The target was an ADP-ribosyl-(dinitrogen reductase) hydrolase from Acinetobacter.

Target sequence: MTCDEPDLEFHFSTQILQKLDEKHGVTIEEVYEAFDNSDGRTLIDTREKHKSNPPTEWFISQTRKGRSLKICYVFDPDTNTIFVKTAYEPNQEEVRIFNKYA

Starting nanobody, numbered sequentially along the chain: QVQLQESGGGLVQPGGSLRLSCAASGFTFKYYGMYWVRQAPEKGLEWVSSIMAARNSTYYKDSVKGRFTVSRDNAKNTLYLQMNSLKPEDAAQYYCARLAEVGGSGEVHLYRGQGTQVTVSS

This is the structural model for those sequences.
Amino acid sequence: MTCDEPDLEFHFSTQILQKLDEKHGVTIEEVYEAFDNSDGRTLIDTREKHKSNPPTEWFISQTRKGRSLKICYVFDPDTNTIFVKTAYEPNQEEVRIFNKYA
Amino acid sequence: QVQLQESGGGLVQPGGSLRLSCAASGFTFKYYGMYWVRQAPEKGLEWVSSIMAARNSTYYKDSVKGRFTVSRDNAKNTLYLQMNSLKPEDAAQYYCARLAEVGGSGEVHLYRGQGTQVTVSS
């Protein structure tokens, strides 16, 4: 990595902040904790509604208090920015897929 | 279509070094995290190292930390694995892989090359 790269940034749109709070009961702090606890392995989401370029990635990790979260995001390498798309507690099938294929 | 081609394997004595390369094409390399995985005879695939598209994010299996270094050159669409202090237990077919895709029905698509052989013997 060169010194000319921008610092890593996280972006949460207003709509995403509202969804995390109202629909999923997930705080930004929990999202940051889940990223910090991750071992960097992710999967690509190829569902039609979530197709994007750069692709939507997801992983499962835990908050500091042990809450399991699935985090979905898009990474833009040109701006070194993570655009968080959603975060919620995963179901057992999502955990199985992540553990097996990530 | 996605294509991955590994190279750089060979025969080396314990304590030796090898540098593996993986040439990628058919997708926008800089958008995707990449893996190194390996398979010894009669064993399953074993994750070795990951490098995320976020370039400060590299990860290693505990048994290779401090000995292996993953890196990428997005301008050359190339993934690398520098392997130092090689041990007999590192002998395997090494594959580079792109992050797996999961579809709406739970179907999974895996992308890896044909591999390159690393042999460690005295």

All structures and binding outcomes described here were computed predictions, not measurements.

The first variant carried G104->D in the nanobody's CDR3, where glycine had only grazed target R47. Predicted affinity rose, and the replacement was kept. The aspartate lay against R47 and formed a hydrogen bond to the backbone of target E48. An acidic side chain probably suited the positive charge of the arginine in this loop.

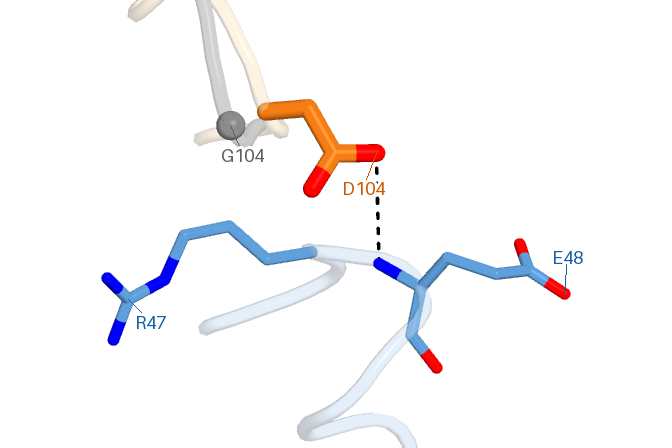
G104->D beside target R47 and E48, with the old residue in gray, the new one in orange and target residues in blue. Dashes in these pictures mark polar contacts in a single prediction; a bond that most other predictions lack is treated as absent in the text.

D104->E lengthened the side chain that now contacted target R47 and E48. Computed binding was about the same, and D104 stayed. Glutamate still touched R47 but lacked the hydrogen bond, suggesting that an acidic residue against the arginine mattered more than the bond to E48.

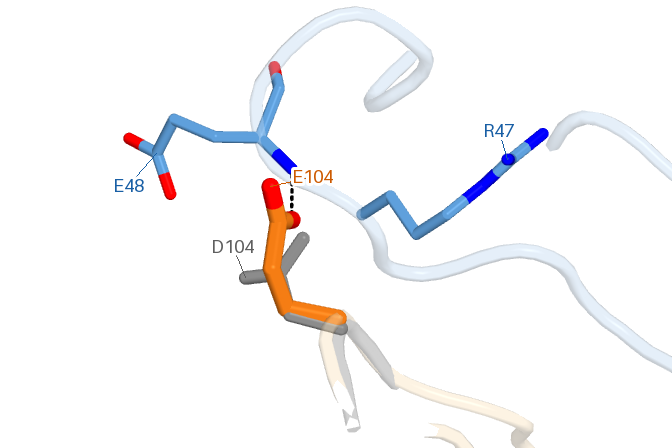
D104->E with target R47 and E48.

V102->L altered a CDR3 residue that touched target L43 and I97 and whose backbone formed hydrogen bonds with target I44 and T46. Predicted affinity fell sharply. The complex could not be modelled with confidence, leaving the new contacts unknown. The longer leucine may have fitted poorly where the two backbones lay close together.

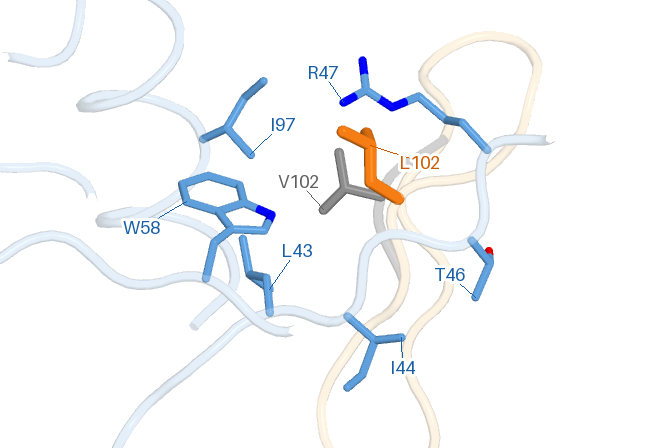
V102->L among target L43, I44, T46, W58 and I97.

In CDR1, Y31->K replaced a tyrosine that rested against target N53, P54, P55 and P77. The variant was far inferior by the score to the best design so far. No reliable binding arrangement emerged. Aromatic rings pack well against proline, and a flexible, charged lysine was probably a poor substitute.

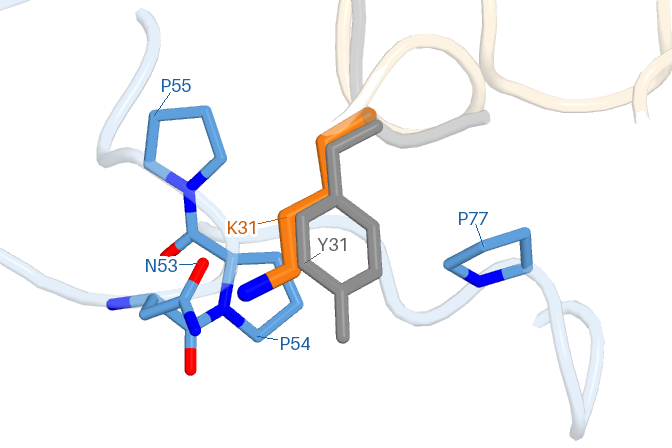
Y31->K laid onto the earlier design's pose, with target N53, P54, P55 and P77.

V108->M changed a CDR3 valine in contact with Y101, on a target helix. Computed binding went down steeply. The model was too uncertain to assign contacts, but since both residues are hydrophobic, methionine's length or lack of branching was a plausible cause.

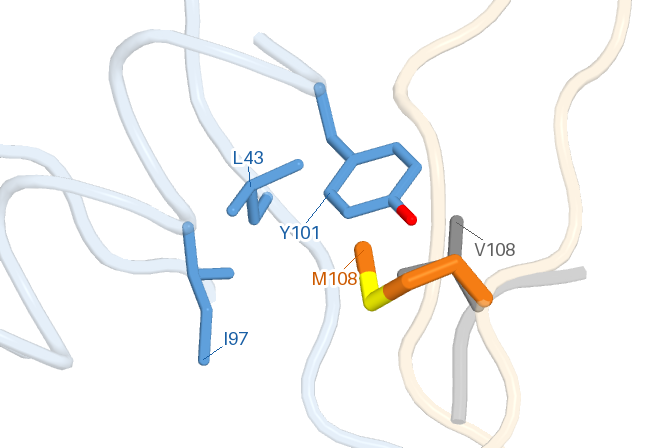
V108->M near target L43, I97 and Y101.

L110->E placed a charge at a CDR3 position where leucine had made no consistent contact with the target. Predicted affinity increased, and E110 joined D104 in the best design so far. The glutamate reached target Y101, alongside binder V108. This added contact may explain the gain, although a polar residue might also have suited a partly exposed site.

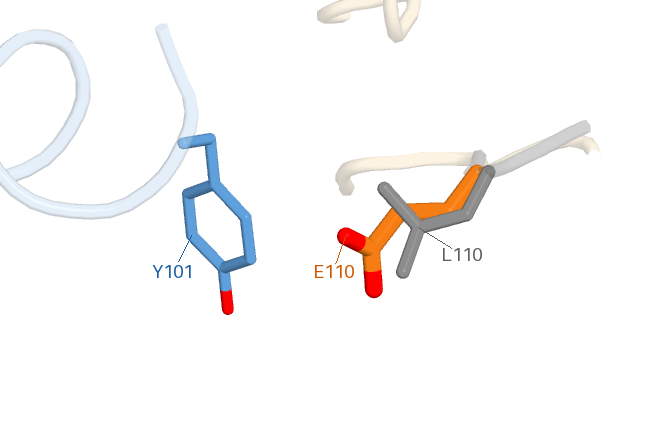
L110->E with target Y101.

V102->D was made on this new background, in which the valine touched target L43, W58 and I97 and retained its backbone hydrogen bonds. The replacement was expected to hurt binding severely. No dependable model of the complex resulted. Burying a carboxylate among those hydrophobic side chains would probably cost it its surrounding water with little in return.

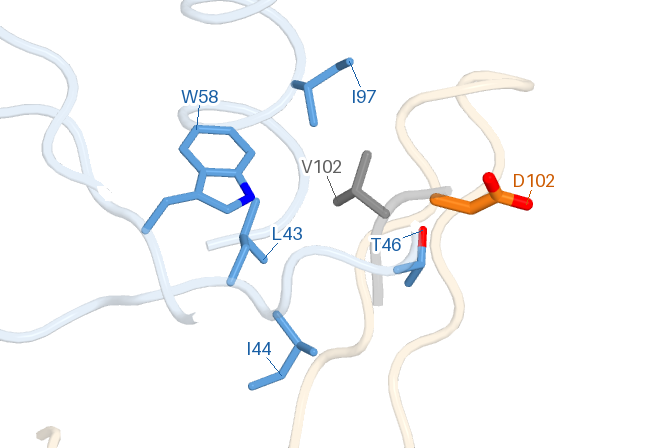
V102->D among target L43, I44, T46, W58 and I97.

In CDR2, M52->R replaced a methionine lying against target G40. Predicted affinity decreased. Arginine formed a hydrogen bond with target S38 but no longer touched G40. The polar bond apparently did not make up for losing close packing against the glycine in that loop.

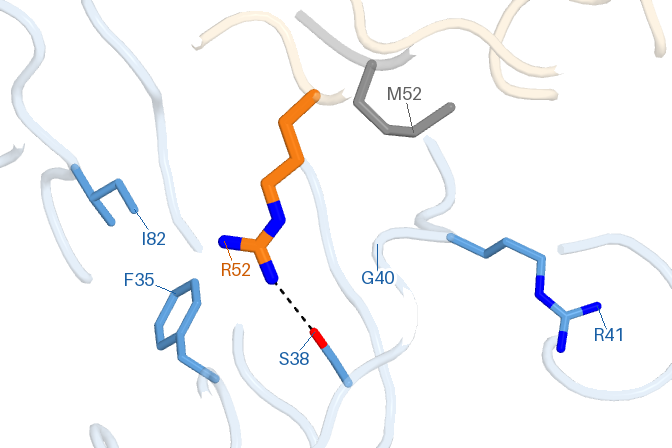
M52->R near target F35, S38, G40, R41 and I82.

Y31->V put a small hydrophobic residue in place of the ring that contacted target N53, P54, P55 and P77. Computed binding went down. Valine still met all three prolines but did not reach N53. Together with the lysine variant, this suggested that the site preferred a nonpolar surface, ideally one as broad as a ring.

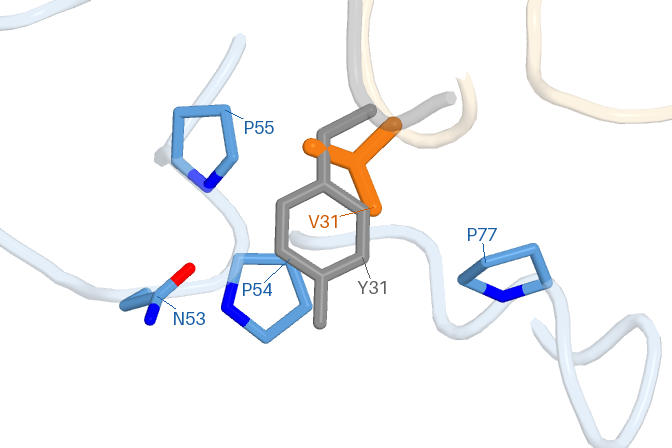
Y31->V with target N53, P54, P55 and P77.

A100->G removed the methyl group from a CDR3 residue whose backbone was hydrogen-bonded to that of target I44. Predicted affinity fell by a wide margin. The bond persisted, and binder framework residue W47 gained a contact with target D39, so the contacts did not explain the loss. Glycine's flexibility may have made the bound shape of the loop harder to hold.

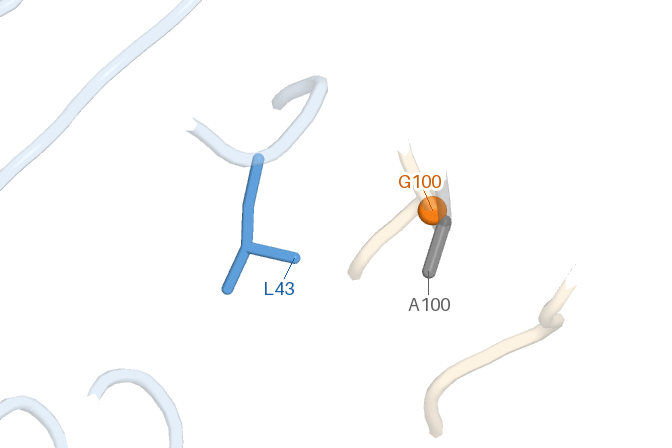
A100->G beside target L43.

V108->W introduced a large aromatic side chain where valine touched target Y101. This variant was much inferior by the score. Its placement on the target was uncertain. As with methionine, the result pointed to limited room at this position.

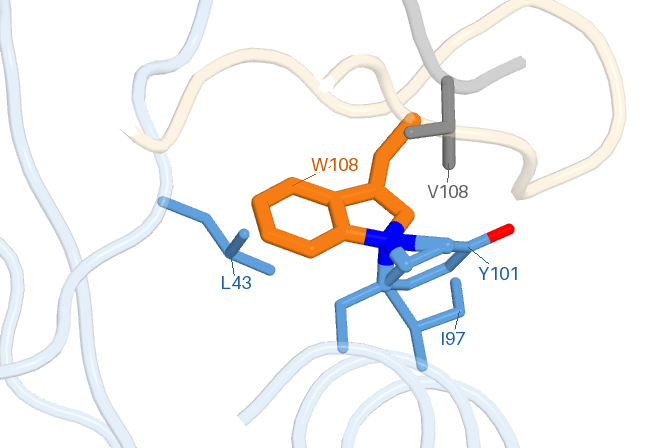
V108->W near target L43, I97 and Y101.

L99->W enlarged a CDR3 residue that sat against I44, on a target strand. The replacement was expected to hurt binding. Tryptophan kept the I44 contact and found no further partners. The contacts gave no clear reason for the loss, though the ring may have been awkward to accommodate.

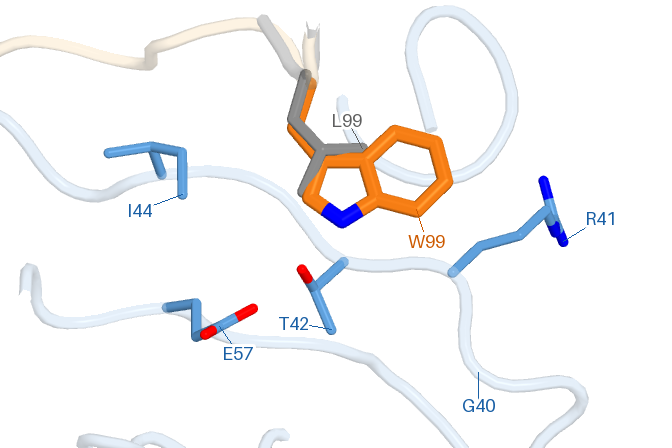
L99->W with target G40, R41, T42, I44 and E57.

A54->I enlarged a CDR2 residue whose only target contact was F75. Computed binding went up, and I54 was carried forward with D104 and E110. Isoleucine touched target L8, Y73 and I82 as well as F75, and the neighboring binder residue R55 also came against L8. The branched side chain probably filled a hydrophobic patch that alanine had left largely uncovered.

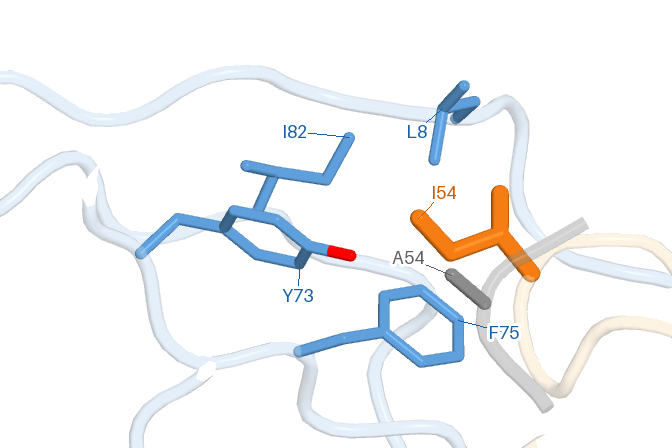
A54->I among target L8, Y73, F75 and I82.

I54->Y exchanged that isoleucine, with its contacts to target L8, Y73, F75 and I82, for an aromatic residue. Predicted affinity decreased greatly. Tyrosine touched the same residues, so the identity of its partners did not account for the result. Its rigid ring or polar hydroxyl may have matched the patch less well than an aliphatic chain.

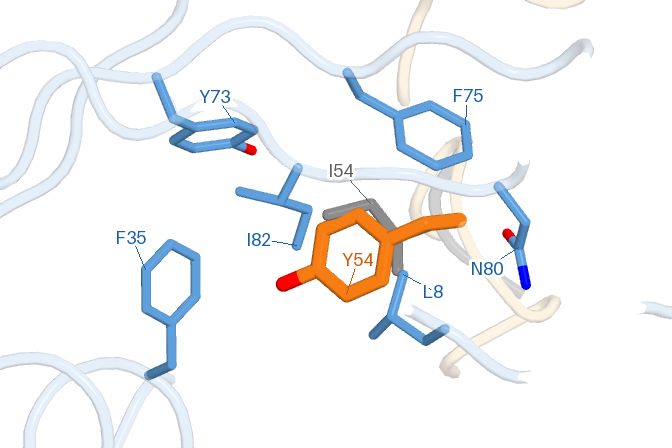
I54->Y among target L8, F35, Y73, F75, N80 and I82.

V102->L was tested again, now with E110 and I54 present and the valine still contacting target L43, W58 and I97. Computed binding went far down relative to the best design so far. This time the contacts could be read: leucine preserved the hydrogen bonds to target I44 and T46 and touched W58 and I97, but lost L43. Valine's compact shape, branched close to the backbone, seemed to fit this site more closely.

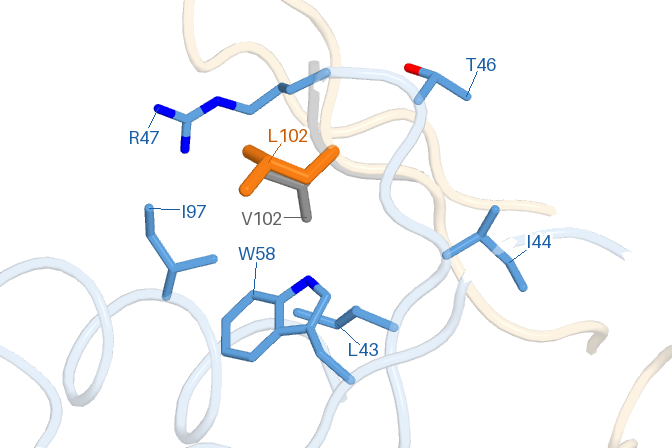
V102->L with target L43, I44, T46, W58 and I97.

D104->E was also repeated on this background, where aspartate touched target R47 and bonded to the backbone of target E48. Predicted affinity was essentially unchanged, and D104 was retained. Glutamate again kept only the R47 contact, supporting the inference that the hydrogen bond was dispensable.

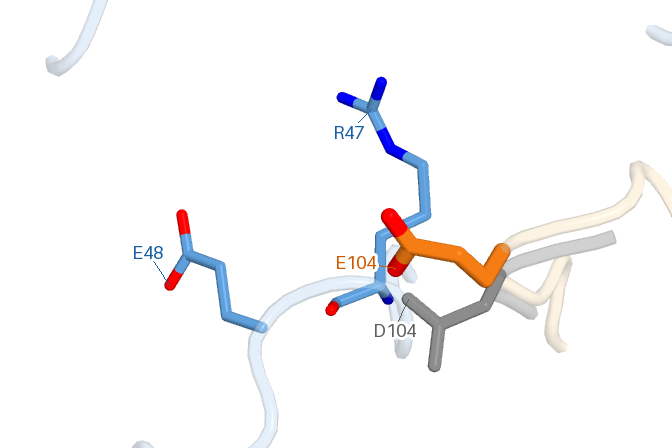
D104->E beside target R47 and E48.

The best design overall was A54->I + G104->D + L110->E. It was far superior by the score to the starting nanobody, and its interface was predicted with moderate confidence.

Final sequence: QVQLQESGGGLVQPGGSLRLSCAASGFTFKYYGMYWVRQAPEKGLEWVSSIMAIRNSTYYKDSVKGRFTVSRDNAKNTLYLQMNSLKPEDAAQYYCARLAEVGDSGEVHEYRGQGTQVTVSS

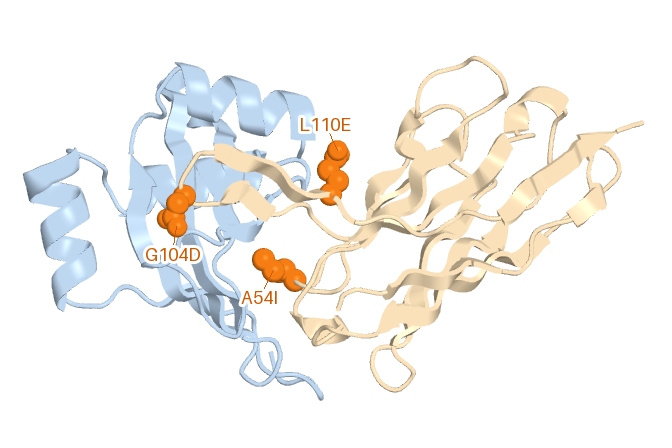
The final complex, with the target in pale blue, the nanobody in pale orange and the side chains of A54->I + G104->D + L110->E as orange spheres.

Taken together, the predictions favored a binder whose CDR3 paired its backbone with target I44 and T46 through A100 and V102, with the valine seated against target L43, W58 and I97. They also favored either acidic residue at binder position 104, beside target R47, and a compact V108 together with E110 at target Y101. In CDR1, the preferred residue at position 31 was tyrosine, lying against target P54, P55 and P77. In CDR2, the models preferred methionine at 52, over target G40, and a medium-sized aliphatic residue at 54, against target L8, Y73, F75 and I82. Other contacts, including the salt bridge from binder K30 to target D78, were never probed by replacement, so their contribution remained unknown.

The predictions weighed against glycine at binder position 100, lysine or valine at 31, arginine at 52 and aspartate at 102. They also disfavored the larger side chains tried at 99, 102 and 108, and tyrosine at 54. Added hydrophobic bulk was expected to help only at position 54, where isoleucine reached nonpolar target residues that alanine had not.